Student: The target is a putative 3-ketoacyl-ACP reductase from Bacillota.

Target sequence: MLNEQVAIVTGASRGIGRQVAIQLAQSGAKVVVNYASNPSKAEEVVKAIEEFGGTAIPVQGDVSKPTEV

Starting nanobody, numbered sequentially along the chain: QVQLVESGGGSVQAGGSLRLSCAASGSISSIAFMAWFRQAPGKGREGVAVIGIGTYYADAVKGRFTISQDNAKNTLYLQMNSLKPEDTAMYYCAALLRRGSVYLLINPNDYHYWGQGTQVTVSS

Predicted starting complex, target first:
Amino acid sequence: MLNEQVAIVTGASRGIGRQVAIQLAQSGAKVVVNYASNPSKAEEVVKAIEEFGGTAIPVQGDVSKPTEV
Amino acid sequence: QVQLVESGGGSVQAGGSLRLSCAASGSISSIAFMAWFRQAPGKGREGVAVIGIGTYYADAVKGRFTISQDNAKNTLYLQMNSLKPEDTAMYYCAALLRRGSVYLLINPNDYHYWGQGTQVTVSS
């Protein structure tokens, strides 16, 4: 169980990432649904999570590029 | 290898402010997230704030603490306002390296590099 954890899933608007985001939320984690370019697909994943009582937010960004400290 | 060095801790009266700094050096291009954790006596390390893709704050500090970074100086900051005695703890800077597609942002066991910590003491 992942209660009280916060997970970010990269590429989570579709495919395997979408399924992982949903499963983490089903396990009790708050999920950040990361997407690069398609906010409406990310919002669909968030809505799906919220429909079963999970918690999620969509966040745009590209983890593959370095973030300078 | 990443080296992290905190500074800025100290003693302050309740309601006061402090700004913590964390200087990062080494292979910093591999970092996906930077975070502040804190540990009060007798307790585990708990996540305070995380920056990377957006920002995350623990509920206890929302609206009072702000995480930020200065890429030109490779420095992470935590601005702490409206401090309370329950904020008393050792504060640690931590780095989470880029790996795969799932990151647990407030699980200290997932963070790869840690600073030495800086003490914050808030008296009533």
């Amino acid at each position: 169980m992942l209660n009280e954890q916060v997970a970010i899933v990269t590429g989570a608007s579709r495919g395997i990432g979408r399924q992982v985001a949903i499963q983490l939320a089903q396990s009790g984690a708050k999920v950040v649904v990361n997407y690069a370019s398609n906010p409406s697909k990310a919002e669909e994943v968030v809505k799906a999570i919220e429909e079963f009582g999970g918690t999620a937010i969509p966040v745009q960004g590209d983890v593959s590029k370095p973030t300078e400290v | 290898q990443v080296q992290l060095v905190e500074s800025g801790g100290g003693s302050v009266q309740a309601g006061g402010s402090l700004r913590l700094s964390c200087a990062a050096s080494g292979s910093i291009s591999s970092i996906a997230f930077m975070a502040w954790f804190r540990q009060a006596p007798g307790k585990g390390r708990e996540g305070v704030a995380v920056i990377g893709i957006g920002t995350y704050y623990a509920d206890a500090v929302k609206g009072r603490f702000t995480i930020s970074q200065d890429n030109a100086k490779n420095t992470l900051y935590l601005q702490m306002n409206s401090l309370k005695p329950e904020d008393t703890a050792m504060y640690y800077c931590a780095a989470l390296l880029r790996r795969g597609s799932v990151y647990l942002l407030i699980n200290p066991n997932d963070y790869h590099y840690w600073g030495q910590g800086t003490q914050v003491t808030v008296s009533s």

Tutor: Every structure and every effect on binding here is a computer prediction, not a measurement.

Student: What happens with Arg98 to His and Leu105 to Gln in the binder's CDR3?

Tutor: Arg98 hydrogen-bonds to the backbone of target Val63 and Lys65. Leu105 pairs backbones with target Val6 and packs against Val6 and Ile8. Predicted binding is much weaker, with no reliable pose. Polar glutamine may suit that greasy patch poorly, though either edit could be responsible.

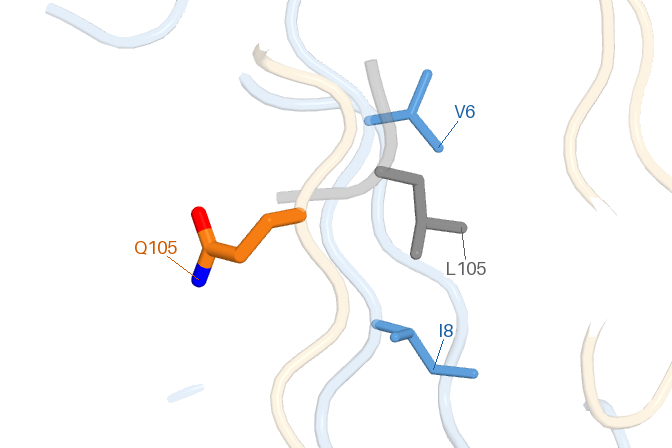
Leu105 to Gln, overlaid on the earlier pose near Val6 and Ile8, with the old side chain gray, the new orange and target residues blue. Dashes in these pictures mark polar contacts in a single prediction; some don't hold up in repeat predictions, and the text doesn't count them.

Student: How about Ser29 to Phe with Tyr103 to Glu?

Tutor: Ser29, in CDR1, has no lasting target contact, while Tyr103 pairs backbones with target Ile8 and rests against it. The pair is expected to reduce affinity sharply, and the binder's placement becomes uncertain. Putting a charge against hydrophobic Ile8 is one plausible cause.

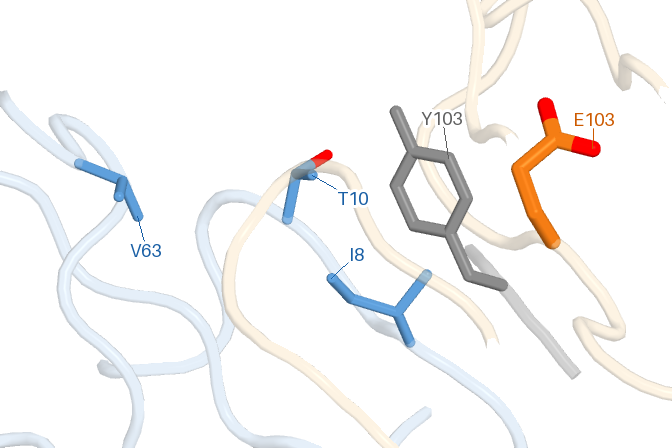
Tyr103 to Glu beside target Ile8, Thr10 and Val63.

Student: And Ile106 to Leu?

Tutor: Ile106, in CDR3, lies against target Gln5 and Val6. Predicted binding is improved, so this becomes the reference. Leu106 keeps the Val6 contact, and both it and binder Asn107 form backbone hydrogen bonds to Gln5. Moving the side-chain branch away from the backbone may let the loop settle closer.

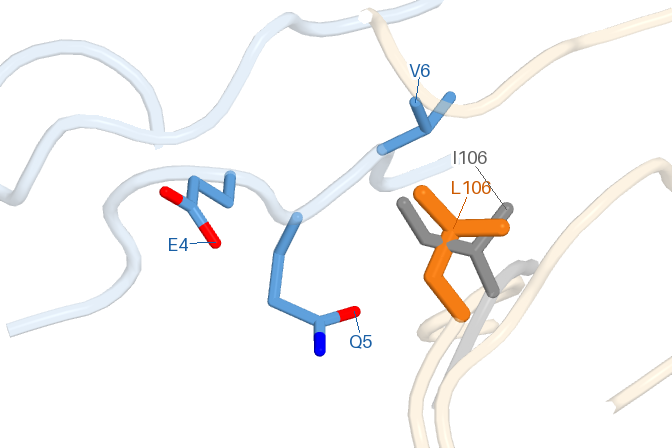
Ile106 to Leu beside target Glu4, Gln5 and Val6.

Student: What about Gly100 to Thr with Leu106 to Glu?

Tutor: Gly100 only grazes target Thr10, while Leu106 engages Gln5 and Val6. Predicted binding is far weaker, and no dependable pose emerges. Glutamate would put a charge against Val6, near the target's acidic Glu4, though threonine could also strain the loop.

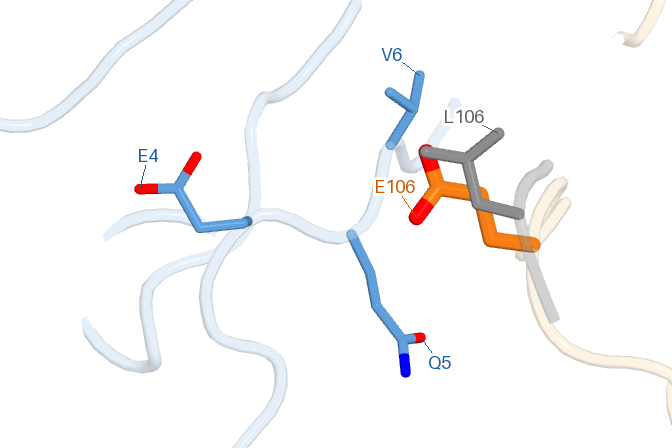
Leu106 to Glu beside target Glu4, Gln5 and Val6.

Student: What does Leu105 to Pro do?

Tutor: Leu105 supplies a backbone pairing with target Val6 and packing on Val6 and Ile8. The edit is expected to reduce affinity greatly. Proline still touches both, but the pairing disappears, and binder Arg98 loses its bond to target Ser64. Proline has no backbone NH to donate, which suggests that hydrophobic contact alone is insufficient here.

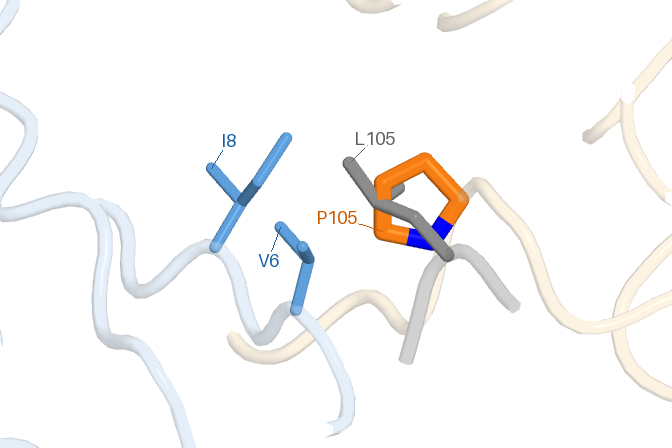
Leu105 to Pro beside target Val6 and Ile8.

Student: Suppose we take Arg98 to Leu and Leu105 to Ile?

Tutor: Arg98 now touches target Ser64 and bonds to its backbone, and Leu105 still sits on Val6 and Ile8. Predicted binding is stronger, and both edits enter the reference. Leu98 packs against Val63 and Ser64, while Ile105 preserves the pairing and packing. Leucine may suit nonpolar Val63, and isoleucine favors strand geometry, but their contributions cannot be separated.

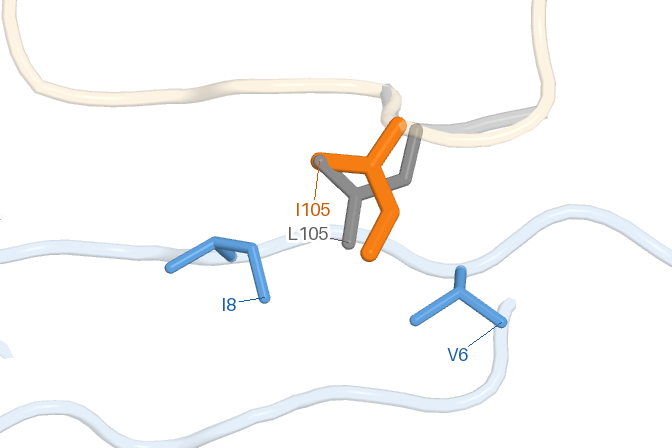
Leu105 to Ile beside target Val6 and Ile8.

Student: What of Gly52 to Arg, Asp59 to Thr, Ser101 to Asn and Leu106 to Gln?

Tutor: In CDR2, Gly52 brushes target Pro66 and Asp59 forms a salt bridge with target Lys30. Ser101 hydrogen-bonds with target Thr10, and Leu106 covers Val6. Predicted binding is much reduced. Arg52 reaches Val63 and Pro66, Asn101 still bonds to Thr10 and Gln106 still touches Val6, but the salt bridge is gone. That loss, or a polar group on Val6, may outweigh the new contacts.

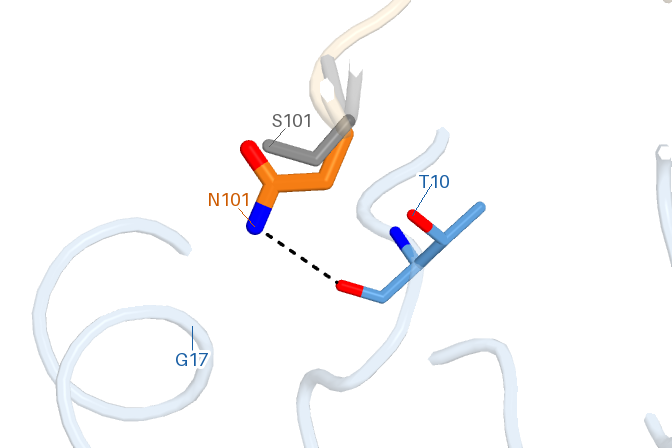
Ser101 to Asn beside target Thr10 and Gly17.

Student: And Gly54 to Asp, Leu98 to Pro, Tyr103 to Phe and Leu106 to Gly?

Tutor: Gly54, in CDR2, has no steady contact. Leu98 meets target Val63 and Ser64, Tyr103 meets Ile8 and Val63, and Leu106 meets Val6. This candidate is expected to reduce affinity severely, and its pose is unresolved. Glycine removes a packing side chain and proline may distort CDR3, so even the mild phenylalanine swap cannot be judged separately.

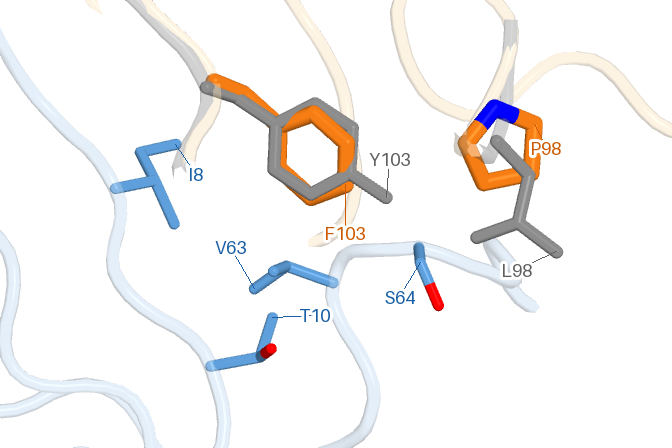
Tyr103 to Phe and Leu98 to Pro near target Ile8, Thr10, Val63 and Ser64.

Student: How does Tyr103 to Leu with Leu106 to Ser fare?

Tutor: Tyr103 spans target Ile8 and Val63, and Leu106 rests on Val6. Predicted binding is far weaker. Leu103 keeps its pairing and packing with Ile8 but no longer reaches Val63. Ser106 still touches Val6 and bonds to the backbone of Glu4 and Val6. Those bonds probably cannot repay the hydrophobic coverage lost with smaller side chains.

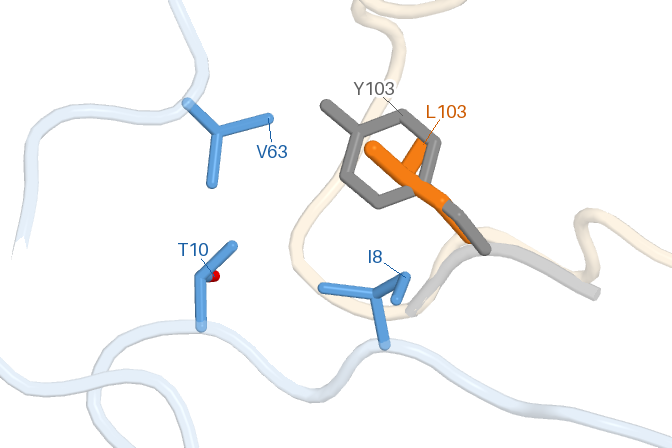
Tyr103 to Leu beside target Ile8, Thr10 and Val63.

Student: What about Tyr56 to Lys and Asn107 to Asp?

Tutor: Tyr56, in CDR2, leans on target Ile8 and Val32, while Asn107 makes only glancing contact with Gln5. Predicted binding is greatly reduced, without a trustworthy pose. Swapping a ring for a charge on that nonpolar surface may be costly, though the aspartate could contribute.

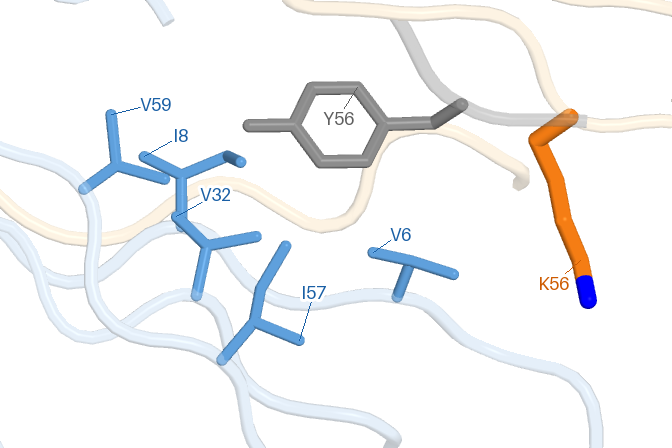
Tyr56 to Lys among target Val6, Ile8, Val32, Ile57 and Val59.

Student: And Gly100 to Pro alone?

Tutor: Gly100 just skims target Thr10. Predicted binding is essentially unchanged, so the reference stays. Proline hardly touches Thr10 either. Binder Val102 gains target Val9 and Leu24, while binder Ile53 loses Ile8. Unlike position 105, this spot has no backbone pairing to lose, which may explain the tolerance.

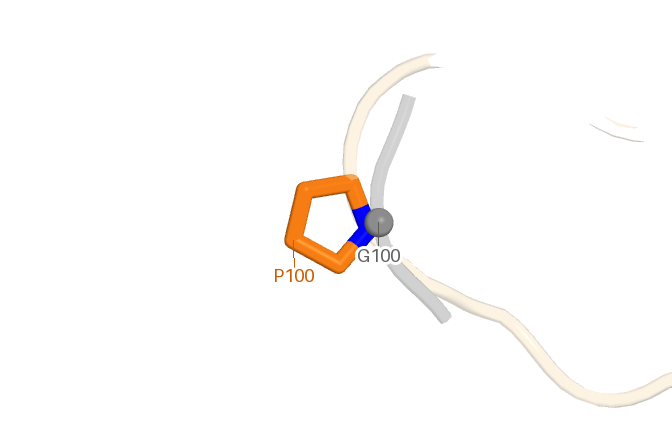
Gly100 to Pro, with no target residue close enough to draw.

Student: What happens with Gly54 to Val?

Tutor: Gly54 has no side chain and no stable hold on the target. The edit is expected to enhance affinity and joins the reference. Val54 packs against target Val32 and Val59, while binder Tyr56 shifts from Ile8 to Val6 and Ile53 loses some contact. Valine probably covers hydrophobic surface that glycine leaves open.

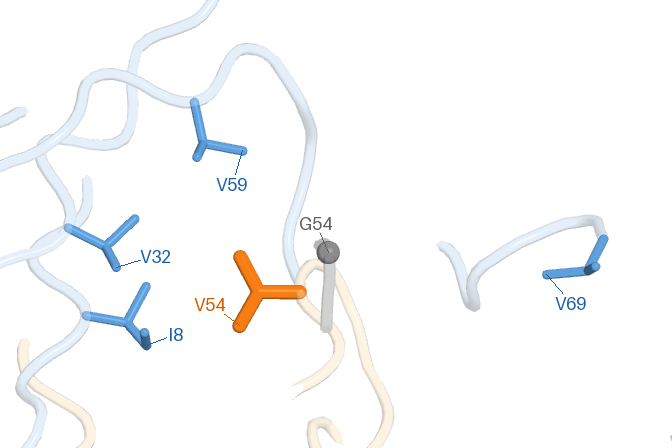
Gly54 to Val near target Ile8, Val32, Val59 and Val69.

Student: How about Gly100 to Pro, Ser101 to Thr, Leu104 to Met and Asp110 to Ala?

Tutor: Gly100 grazes target Thr10, Ser101 pairs backbones with it, Leu104 touches target Ala7, and Asp110 has no regular contact. Predicted binding is stronger, and all four carry forward. Thr101 retains the bonds, Met104 reaches Leu2 and Gln5 as well as Ala7, and binder Tyr103 gains Thr10. Pro100 and Ala110 stay clear of the target. Methionine's longer, flexible chain is a plausible contributor, but no candidate isolates it.

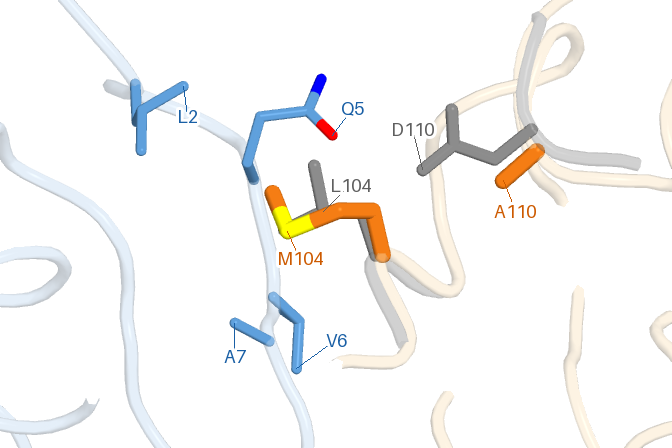
Leu104 to Met and Asp110 to Ala, shown with target Leu2, Gln5, Val6 and Ala7.

Student: What of Ile31 to Leu, Gly52 to Tyr, Thr101 to Ser and Tyr103 to Met?

Tutor: Ile31, in CDR1, has no steady contact, and Gly52 makes a backbone hydrogen bond to target Thr67. Thr101 pairs with Thr10, while Tyr103 covers Ile8, Thr10 and Val63. Predicted binding is much weaker, and the pose is in doubt. Serine serves at 101 in earlier references, so crowding at 52 or losing the ring at 103 seems a likelier cause.

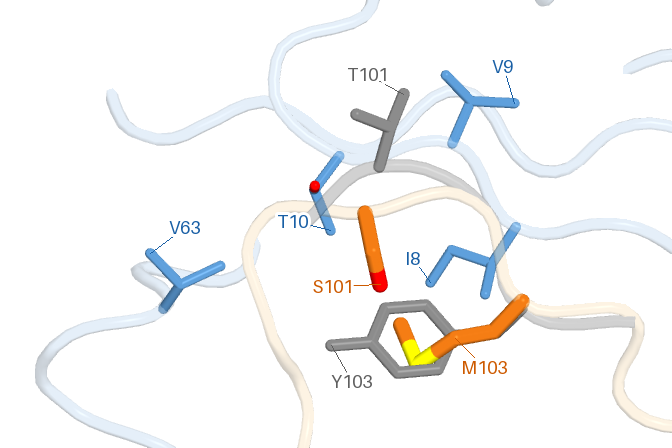
Tyr103 to Met and Thr101 to Ser near target Ile8, Val9, Thr10 and Val63.

Student: And Pro100 to Tyr?

Tutor: Pro100 makes no lasting target contact. This edit is expected to reduce affinity. Tyr100 gains a backbone hydrogen bond to target Thr10, while binder Gly52 loses its bond to Thr67. That exchange does not clearly explain the result; perhaps glycine and proline both suit the loop's bend better.

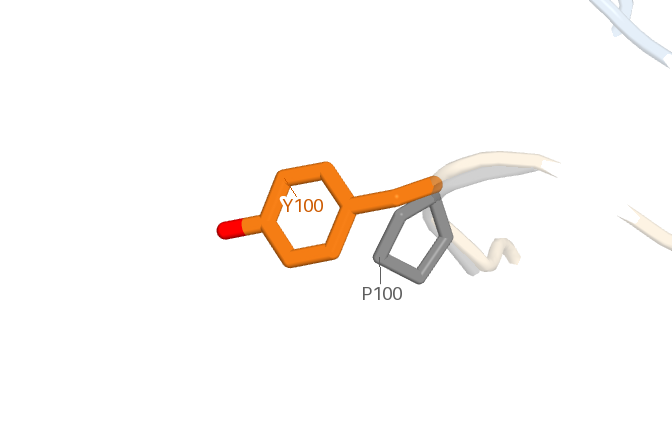
Pro100 to Tyr, with no target residue near enough to show.

Student: What about Tyr103 to Met with Ile105 to Trp?

Tutor: Tyr103 pairs backbones with target Ile8 and Ile105 with Val6, and their side chains meet on Ile8. Predicted binding is drastically reduced, with no credible pose. Tryptophan may be too bulky and methionine may not replace the ring, so staying hydrophobic seems insufficient without the appropriate shape.

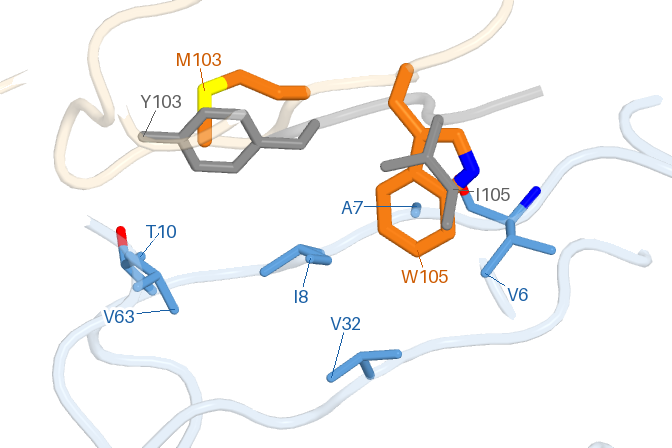
Tyr103 to Met and Ile105 to Trp near target Val6, Ala7, Ile8, Thr10, Val32 and Val63.

Student: And Thr101 to Asn with Val102 to Leu?

Tutor: Thr101 hydrogen-bonds with target Thr10, and Val102 touches Leu24 in a target helix. Predicted binding is weaker. The new residues keep those same contacts, which therefore do not explain the drop. Threonine and valine branch next to the backbone and may hold a strand shape better.

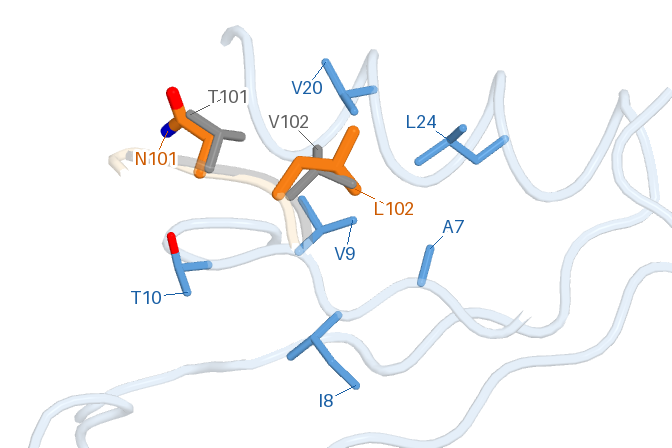
Val102 to Leu and Thr101 to Asn near target Ala7, Ile8, Val9, Thr10, Val20 and Leu24.

Student: Which design comes out best overall?

Tutor: The reference that adds Pro100, Thr101, Met104 and Ala110 to Val54, Leu98, Ile105 and Leu106. Its predicted binding is much stronger than the starting design's, and its interface is modelled with confidence.

Its sequence: QVQLVESGGGSVQAGGSLRLSCAASGSISSIAFMAWFRQAPGKGREGVAVIGIVTYYADAVKGRFTISQDNAKNTLYLQMNSLKPEDTAMYYCAALLLRPTVYMILNPNAYHYWGQGTQVTVSS

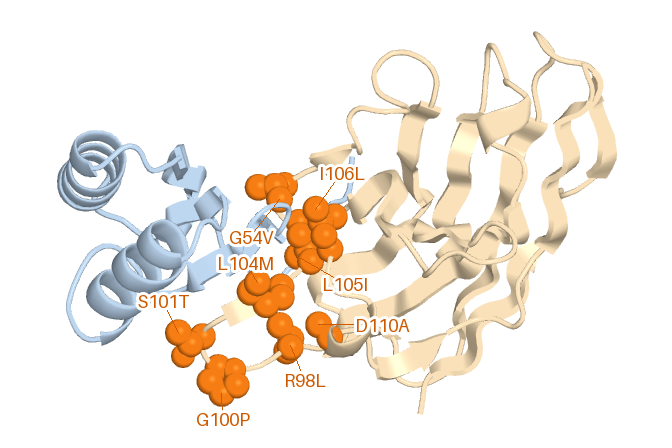
The whole final complex, with the target pale blue, the binder pale orange and side chains that differ from the start as orange spheres.

Student: So what does this target want from a binder?

Tutor: The predictions favor a CDR3 that lies along the target's strand, with binder positions 101, 103 and 105 pairing backbones with Thr10, Ile8 and Val6. Along it, they favor threonine or serine at 101, valine at 102 toward Leu24, tyrosine at 103 over Ile8 and Val63, methionine at 104 toward Leu2 and Ala7, and isoleucine at 105 and leucine at 106 on Val6.

Around that strand they favor nonpolar packing, with binder Phe33 on Ile8, Tyr56 on Val6, Ile53 and Val54 on Val59, and Leu98 on Val63. Binder Gly52 and framework Asn71 add hydrogen bonds to target Thr67.

They disfavor proline at 105 and tyrosine at 100. Less certainly, because those edits come in groups, they argue against replacing Tyr103, putting great bulk at 52 or 105, and placing charged or polar side chains at 56, 105 or 106.